Nanobody edits against ubiquitin-related modifier 1

The most distinctive residue at this site was the glycine that ends the target, ubiquitin-related modifier 1 from Pleosporineae. Its tail lay beside hydrophobic strands, an arginine-bearing loop and an acidic edge. Nothing was measured in a laboratory: every structure and outcome here was a computer prediction.

Target: MSDDATIPITIEFSGGLEILFANQKKYNLSLPTKDESGEPATVAFLVRYLCDHIMKDPRKELFVLDDTVRPGILVLINEADWELEGEDKYQVQKDDHIMFVSTLHGG

Starting nanobody: QVQLQESGGGLVQAGGSLRLSCVASGRQVKYERNVWFRQAPGKERKFVAAILHVAPVDAESVKGRFTISRDNAKNTVHLQMNSLKPEDTAVYYCHSKRQEMKHSYWGKGTQVTVSS

Predicted starting complex, target first:
């Protein structure tokens, strides 16, 4: 194995955000269970991971502000609004389906 | 203060239709991200549909059956629900969030009950 423990998750982009990710709406990822500091992987880590390893477009500012998704992006964790799940502090779980919804121009 | 008020719920037979409305005060719906969520007994609130300016996004479980729309003149968001199934039985909540703001607002909910 070339990496530490990982978990399978599904990431989906909708509304135009997929343009930042090679126009691919759905990704099946093997996410490391630990972040850069060795703490359990959260949505905050997932967002950095997407920007660092998956995003092909250099315009990170259309997705992230202040180390979290831009406030106008709808984040759904297993169809629940992430506001109900702890937002970027939610610890990512095996088989989670996490969807990011917004237009590319913040609308 | 933003207030959201849902209406249009009720009892309907499977295969029927209902039209939900969410009237907003304190903010204009055209500047908000408007979302419908639903909560079945004992379950968490789950996404149904969102309207992003003019483009709708629907949950897979309701795709092709539900249509979210906005009436800016009446400051109202609608959810047209067709081909209803017993599985659609839930309290439906209107949810509003202004772009670039952390605060969001929920209505009190309207009950939809679909009998088989």
């Amino acid at each position: 194995m070339s990496d530490d423990a990982t978990i399978p998750i599904t990431i989906e982009f909708s509304g135009g955000l997929e343009i930042l990710f090679a126009n691919q709406k759905k990704y099946n990822l093997s996410l490391p269970t630990k972040d850069e500091s060795g703490e359990p992987a959260t949505v905050a880590f997932l967002v950095r991971y997407l920007c660092d390893h998956i995003m092909k477009d250099p315009r990170k500012e259309l997705f992230v502000l202040d180390d979290t998704v831009r406030p106008g992006i709808l984040v759904l964790i297993n169809e629940a609004d992430w506001e109900l799940e702890g937002e970027d502090k939610y610890q990512v779980q095996k088989d989670d389906h996490i969807m990011f919804v917004s237009t590319l121009h913040g609308g | 203060q933003v207030q959201l008020q849902e209406s249009g719920g009720g009892l309907v037979q499977a295969g029927g239709s209902l039209r939900l409305s969410c009237v907003a005060s304190g903010r204009q719906v055209k500047y908000e991200r408007n979302v419908w969520f639903r909560q079945a007994p004992g379950k968490e609130r789950k996404f149904v549909a969102a309207i992003l300016h003019v483009a709708p996004v629907d949950a897979e479980s309701v795709k092709g059956r539900f249509t979210i729309s906005r009436d800016n003149a009446k400051n109202t968001v609608h959810l047209q629900m067709n081909s209803l199934k017993p599985e659609d039985t839930a309290v439906y909540y209107c949810h509003s969030k202004r772009q670039e703001m952390k605060h969001s607002y929920w209505g009190k909910g309207t009950q939809v009950t679909v009998s088989s």

Residues are numbered sequentially along each chain, without an antibody numbering scheme. Initially, the binder's framework residues Phe37 and Phe47 lay against target Leu76, CDR2 covered target Val101 and reached the terminal Gly107, and CDR3 met target Arg70 and Glu83. Edited residues always belong to the binder. Each mutant was compared with the parent sequence, meaning the best design up to that point.

1. Arg33Asn changed a CDR1 residue that hydrogen-bonded to target Ser102 and the Gly72 backbone; His95Tyr changed a CDR3 residue that grazed target Asp81 and Glu83. Following these edits, the target was predicted to be bound about as well as by the parent sequence, which stayed. Asn33 kept only the Gly72 bond, while Tyr95 bonded to Asp81, so loss and gain may have cancelled.

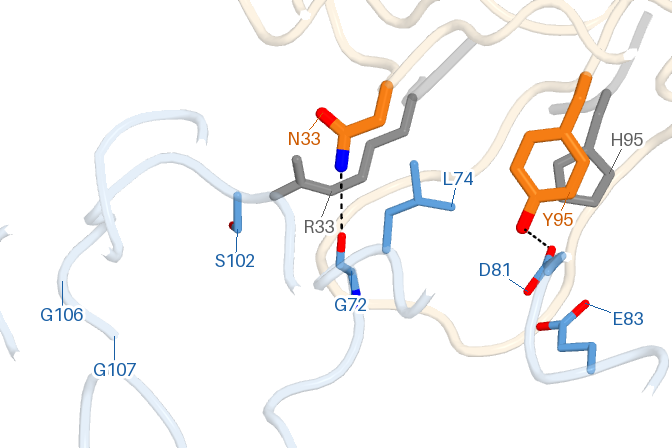
Arg33Asn and His95Tyr near target Gly72, Asp81 and Ser102, with old side chains gray, new ones orange and target residues blue. Each close-up shows one of several predicted models, with close polar atoms joined by dashes; the text counts only contacts that most of the models share.

2. Leu52Tyr altered a CDR2 residue resting on target Val101 and Ser102, and Glu100His replaced the CDR3 salt-bridge partner of target Arg70. Once they were adopted, the binder was predicted to hold the target far more loosely. No reliable arrangement of the complex emerged, so crowding by the tyrosine was only a guess.

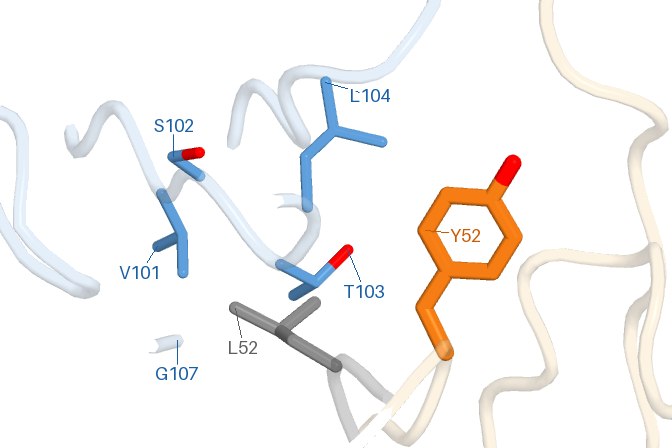
Leu52Tyr near target Val101, Ser102 and Thr103.

3. Lys97Tyr replaced the CDR3 lysine paired with the target's helical Glu83, while Met101Val changed a residue brushing target Pro71. When these were introduced into the parent sequence, predicted binding weakened. Tyr97 leaned on target Gly72, and the binder's new valine found no lasting partner. Either edit could have been responsible.

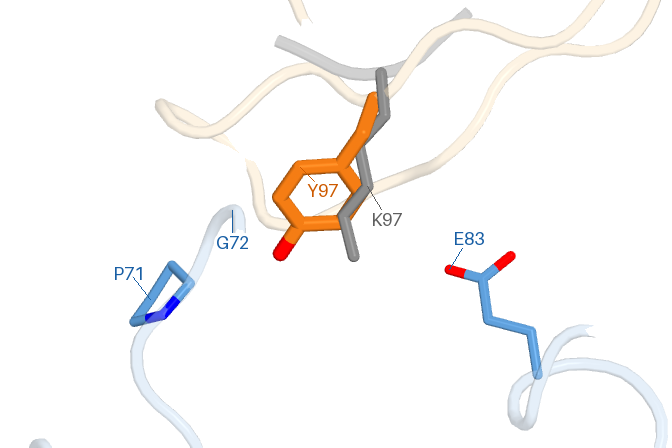
Lys97Tyr near target Pro71, Gly72 and Glu83.

4. Lys97Met and Glu100Tyr replaced the residues salt-bridged to target Glu83 and Arg70, respectively. Introduced into this binder, they had little effect on modelled binding, and neither was kept. Met97 lay against target Gly72 and Leu74, while Tyr100 rested on Arg70 and made a backbone hydrogen bond with target Pro71. Packing apparently could substitute for both charge pairs.

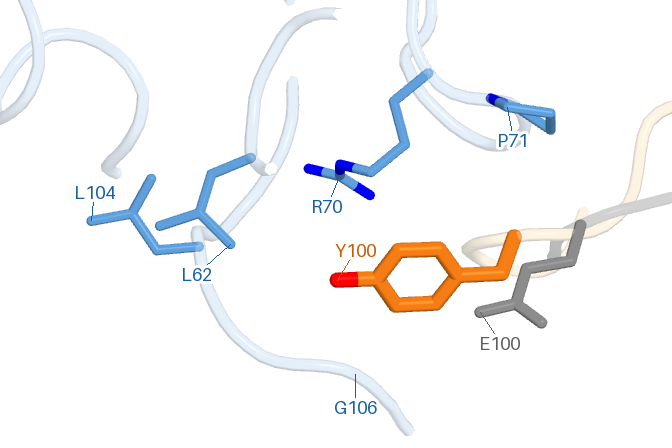
Glu100Tyr near target Arg70, Pro71 and Gly106.

5. Lys97Arg lengthened the partner of target Glu83, and Lys102Tyr changed a CDR3 residue with no stable contact. Checked in silico, the pair looked like a wash and was set aside. Arg97 bridged both target Asp81 and Glu83, and Tyr102 reached target Pro71. Extra charge pairing may have been worth little because charged groups must shed water to meet.

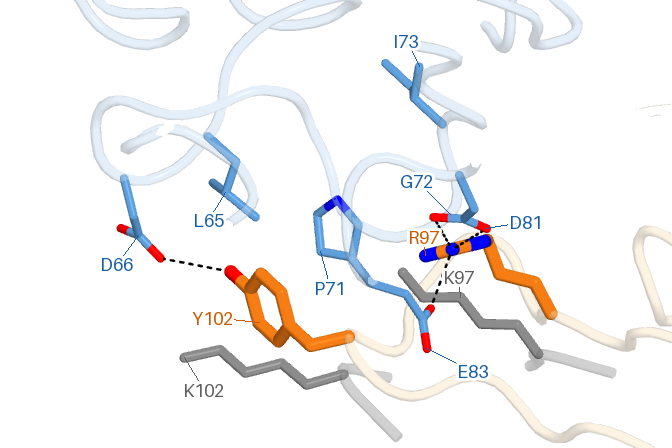
Lys97Arg and Lys102Tyr near target Pro71, Asp81 and Glu83.

6. Arg33Lys, Val57Glu, Glu100Val and Ser104Leu changed residues touching target Gly72 and Ser102, Val101, Arg70, and Glu83, respectively. Our calculations indicated that they strongly disfavored complex formation. The binder could not be placed with confidence. A charge at CDR2 position 57, facing a hydrophobic strand, was one plausible cause among several.

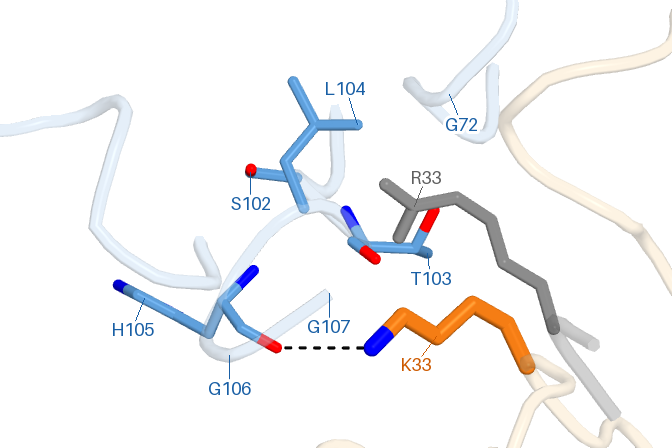
Arg33Lys near target Gly72, Ser102 and Thr103.

7. Arg33Ile, Leu52Ile, Glu100Gln and Ser104Gly altered the partners of target Gly72 and Ser102, Val101, Arg70, and Glu83. Following these edits, predicted binding roughly matched that of the parent sequence, which remained. Ile52 sat against target Val101 and Thr103, and the other new residues only skimmed the surface. The lost polar contacts therefore seemed dispensable in this combination.

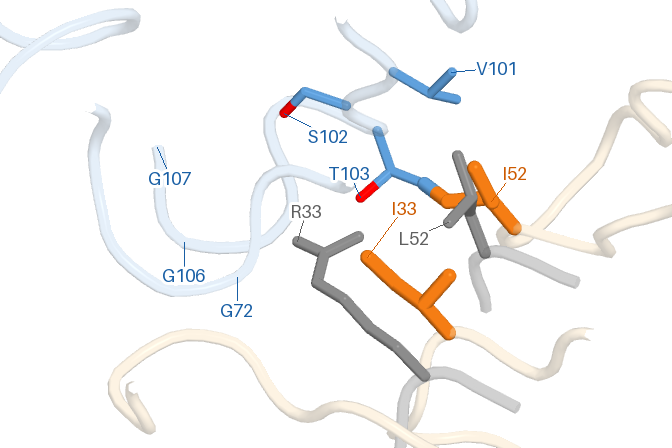
Leu52Ile and Arg33Ile near target Gly72, Val101 and Thr103.

8. His53Gly removed the CDR2 side chain bonded to target Gly107. Lys97Ala and Glu100Tyr replaced the partners of target Glu83 and Arg70, and Lys102Pro changed an unengaged residue. Once these were adopted, the binder was expected to bind much as before, so the parent sequence stood. Of the new residues only Tyr100 held steady contact, with target Arg70 and Gly106, perhaps offsetting the losses.

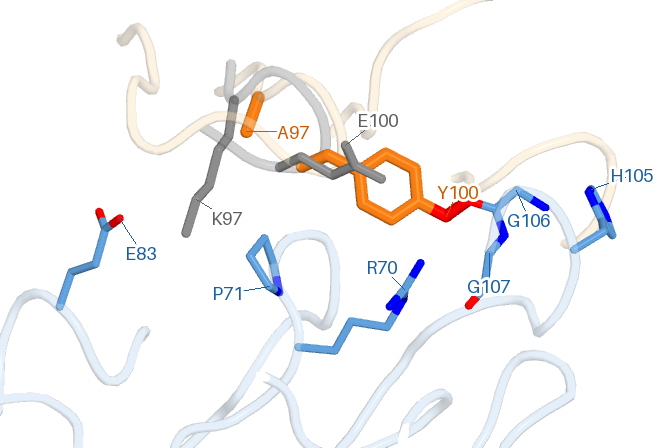
Glu100Tyr and Lys97Ala near target Arg70, Glu83 and Gly106.

9. Arg33Lys and Leu52Ile changed residues touching target Gly72, Val101 and Ser102. Lys102Arg changed an idle residue, and Ser104Arg one bonded to target Glu83. When they entered the parent sequence, computed binding weakened. Arg104 gained a salt bridge to Glu83, but Lys33 and Ile52 both lost Ser102. Lysine's charge now lay beside target Leu74, possibly a poor fit.

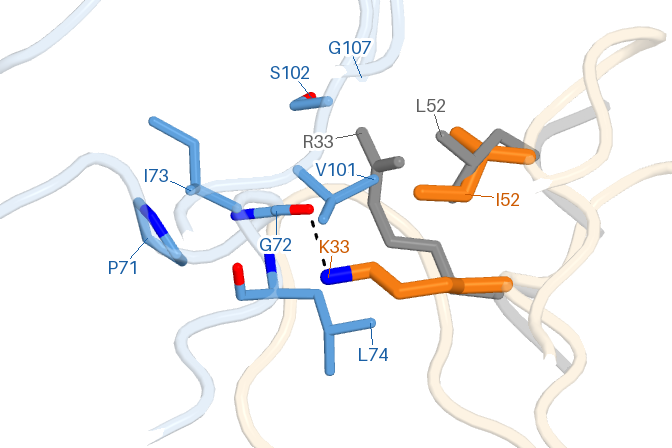
Arg33Lys and Leu52Ile near target Gly72, Leu74 and Val101.

10. Arg33Ile and Ser104Asn altered the hydrogen-bond partners of target Gly72, Ser102 and Glu83. Ala50Pro and Val57Gln altered CDR2 residues grazing target Leu74 and resting on target Val101, respectively. Introduced into this binder, they impaired predicted binding. Ile33 met target Ser102 and Thr103, and Asn104 still bonded to Glu83, but Pro50 and Gln57 disengaged. The binder's Phe47 also left Leu74 and its Leu52 left Val101, suggesting that the hydrophobic center had loosened.

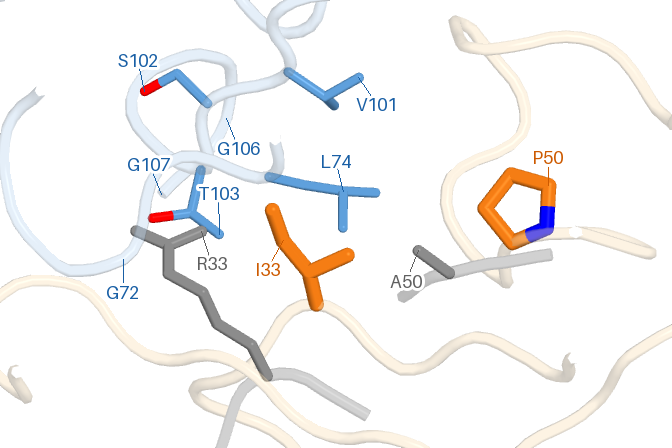
Arg33Ile and Ala50Pro near target Leu74, Ser102 and Thr103.

11. Val57Ser, Glu100Val and Ser104Arg replaced the partners of target Val101, Arg70 and Glu83, while Lys102Tyr changed a residue with none. Checked in silico, this looked like a major downgrade. No dependable complex was found, leaving the cause open, although it shared Glu100Val and a polar residue at 57 with mutant 6.

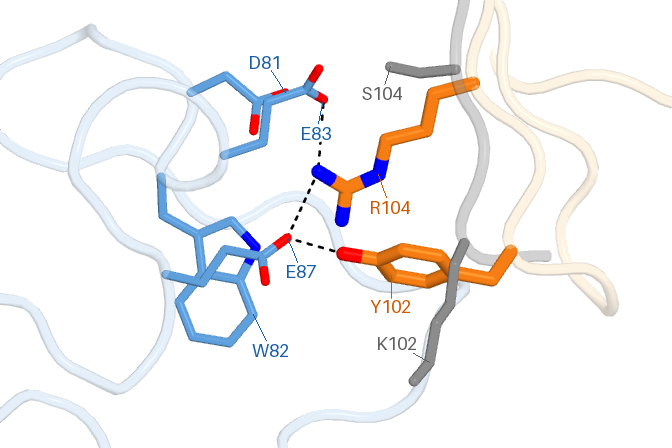
Ser104Arg and Lys102Tyr near target Asp81, Trp82 and Glu83.

12. Ala50Gly and His53Ala trimmed residues near target Leu74 and Gly107; Lys102Arg changed the uninvolved lysine, and Ser104Val the partner of target Glu83. Our calculations indicated that they greatly disfavored the complex. Gly50 made no steady contact, Ala53 met target Gly15, Arg102 bonded to the target's Val69 backbone, and Val104 lay against Glu83. Binder Val57 lost target Val101 and binder Leu52 lost target Ser102, so a displaced CDR2 may have been the cost.

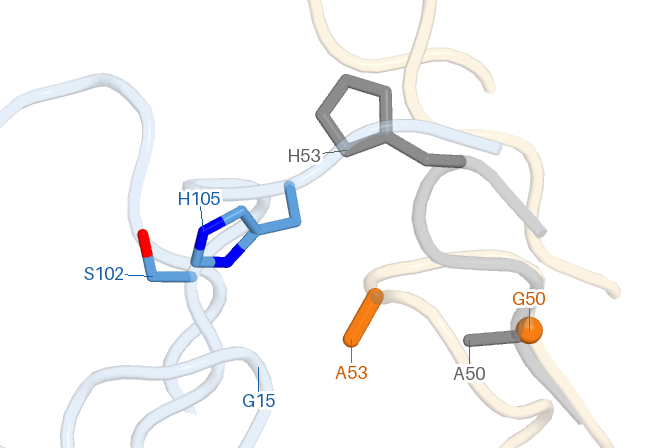
His53Ala and Ala50Gly near target Gly15, Ser102 and His105, with the old binder laid onto the new pose.

13. Arg33Phe, Val57Ile and Glu100Tyr replaced the partners of target Gly72 and Ser102, Val101, and Arg70, and Lys102Leu replaced the unpaired lysine. Following these edits, the target was predicted to be bound better, and this mutant became the parent sequence. Phe33 covered target Leu74 and Val101, while Ile57 made only light contacts. Tyr100 lay against target Arg70 and Gly106 and bonded to the backbone of target Pro71, which Leu102 also touched. Binder Gln99 gained hydrogen bonds to target Arg70 and Ser102. Burying more nonpolar surface probably helped, though no edit was isolated.

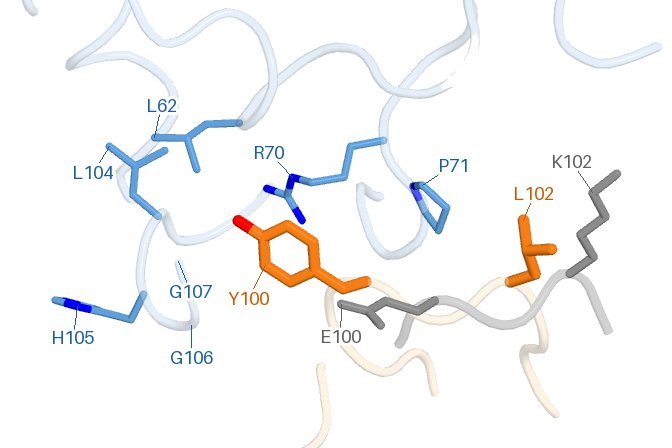
Glu100Tyr and Lys102Leu near target Arg70, Pro71 and Gly106.

14. Lys97Leu, Gln99Ala, Tyr100Glu and Met101Val rewrote a CDR3 stretch touching target Leu74, Glu83, Ser102, Gly106 and the Arg70 loop. Once they were adopted, modelled binding became much looser. Leu97 rested on target Gly72, Ala99 and the new valine merely brushed that loop, and Glu100 failed to recover its original salt bridge. Losing the hydrogen bonds of Gln99 together with the packing of Tyr100 was the likely problem.

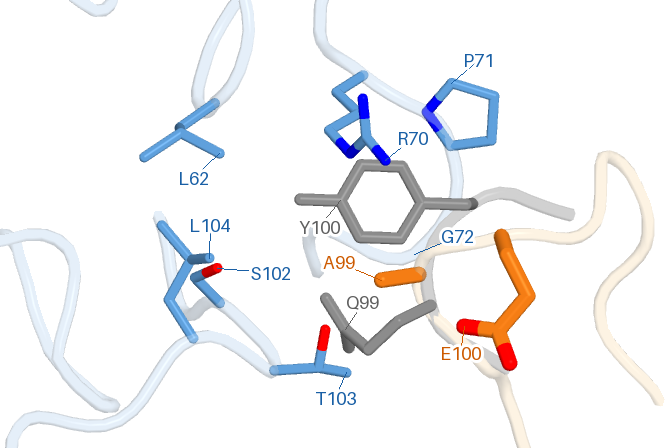
Gln99Ala and Tyr100Glu near target Arg70, Pro71 and Ser102.

15. Ile57Gln changed a residue lightly touching target Ser14, Gly15, Met99 and Val101, and Arg98Tyr a CDR3 residue grazing target Gly72. When these were introduced into the parent sequence, predicted binding weakened. Gln57 bonded to Ser14, but Tyr98 found no partner, and the binder's Gln99 and Tyr100 both lost target Arg70. The new bond seemingly could not repay that disturbance of CDR3.

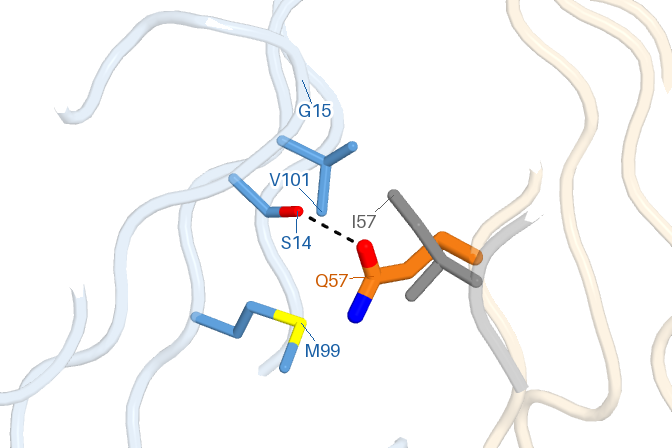
Ile57Gln near target Ser14, Met99 and Val101.

16. Ile57Thr altered the light contact with the target's strands, and Gln99Arg the bonds to target Arg70, Gly72 and Ser102. Leu102His and Ser104Asp changed the partners of target Pro71 and Glu83. Introduced into this binder, they severely impaired computed binding. Thr57 bonded to target Ser14 and His102 kept Pro71, but Arg99 only leaned on target Gly106. Asp104 put a negative charge beside Glu83, and binder Lys97 lost its salt bridge there. Repulsion and lost hydrogen bonds probably both contributed.

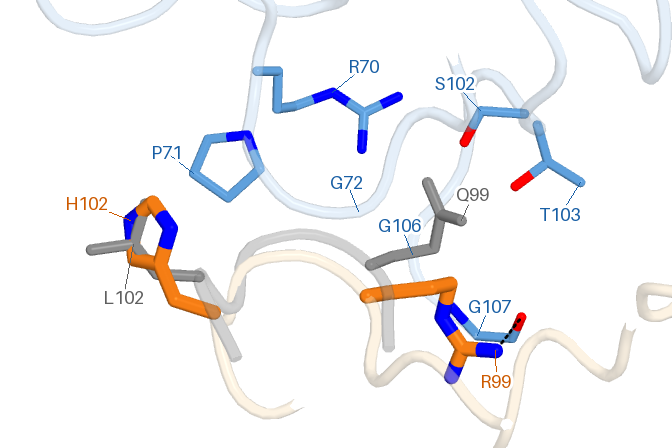
Gln99Arg and Leu102His near target Arg70, Pro71 and Gly106.

17. Phe33Met changed the residue covering target Leu74 and Val101, and Ile57Val restored the original side chain where isoleucine had skimmed the strands. Checked in silico, the pair looked like an upgrade and became the parent sequence. Met33 kept both partners and Val57 settled against target Met99, although the binder's Lys97 and Ser104 lost their polar links to target Glu83. Flexible methionine and smaller valine may simply have fitted the strands better.

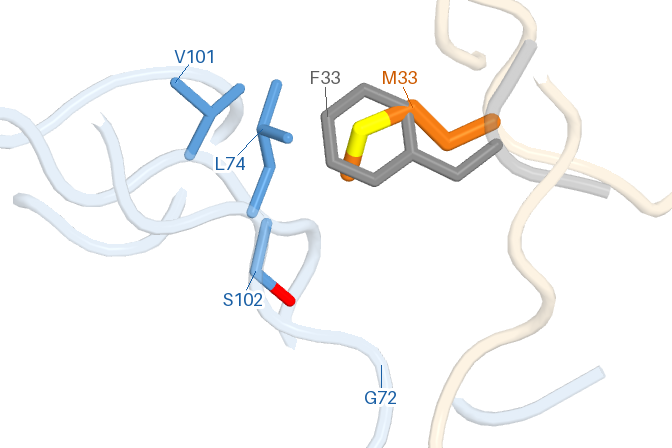
Phe33Met near target Leu74, Val101 and Ser102.

18. Leu52Tyr changed a residue nestled among target Gly15, Val101, Ser102 and Thr103, and Ala59Met one grazing target Glu79. Tyr100Pro and Leu102Arg replaced residues holding target Arg70 and Pro71. Our calculations indicated that they disfavored complex formation. Met59 met Glu79, Arg102 kept Pro71, and binder Lys97 formed salt bridges with target Asp81 and Glu83. However, Tyr52 made only glancing contacts and Pro100 disengaged, so lost packing apparently outweighed the new charge pairs.

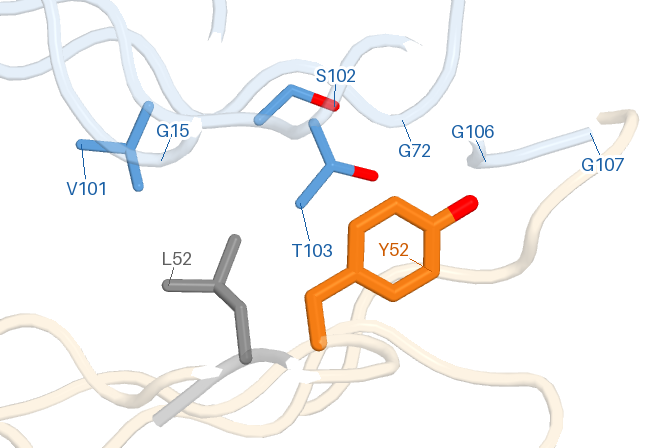
Leu52Tyr near target Gly15, Val101 and Ser102.

Mutant 17 was the best design overall, differing from the start by Arg33Met, Glu100Tyr and Lys102Leu. Its predicted binding was far better than the starting nanobody's, though the modelled interface carried only moderate confidence.

Best sequence: QVQLQESGGGLVQAGGSLRLSCVASGRQVKYEMNVWFRQAPGKERKFVAAILHVAPVDAESVKGRFTISRDNAKNTVHLQMNSLKPEDTAVYYCHSKRQYMLHSYWGKGTQVTVSS

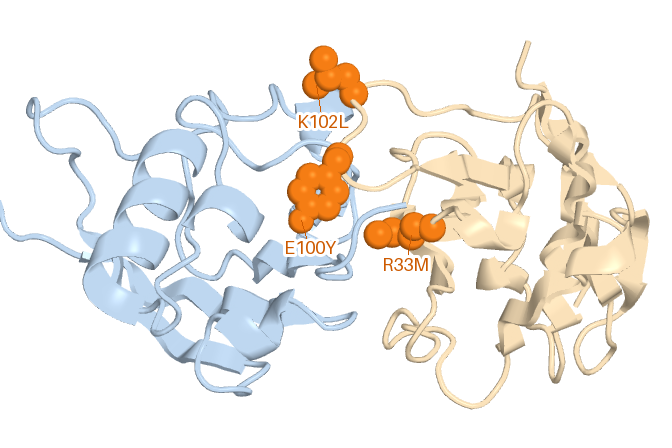
The whole final complex, with the target pale blue, the binder pale orange and side chains that differ from the start as orange spheres.

The predictions favored nonpolar cover for the target's strands. Binder Met33, Val35, Phe37, Phe47, Leu52 and Val57 together covered target Leu74, Leu76, Met99 and Val101, while the binder's Lys46 and Phe47 hydrogen-bonded to the backbone at target Asn78 and Glu79. At the target's Arg70 and Pro71, the favored arrangement was a hydrogen-bonding glutamine at binder position 99, an aromatic tyrosine at 100 and a leucine at 102. Salt bridges to target Asp81 and Glu83 appeared optional.

The predictions argued against polar or charged residues at binder position 57, tyrosine at 52, lysine at 33, valine at 100 or 101, arginine at 102, an acid facing target Glu83, and replacing Ala50 or Gln99. Because every mutant combined edits, these were patterns rather than isolated effects. Overall, the calculations favored close, moderately sized hydrophobic side chains on the strands and a CDR3 that stayed seated on the target's Arg70 loop.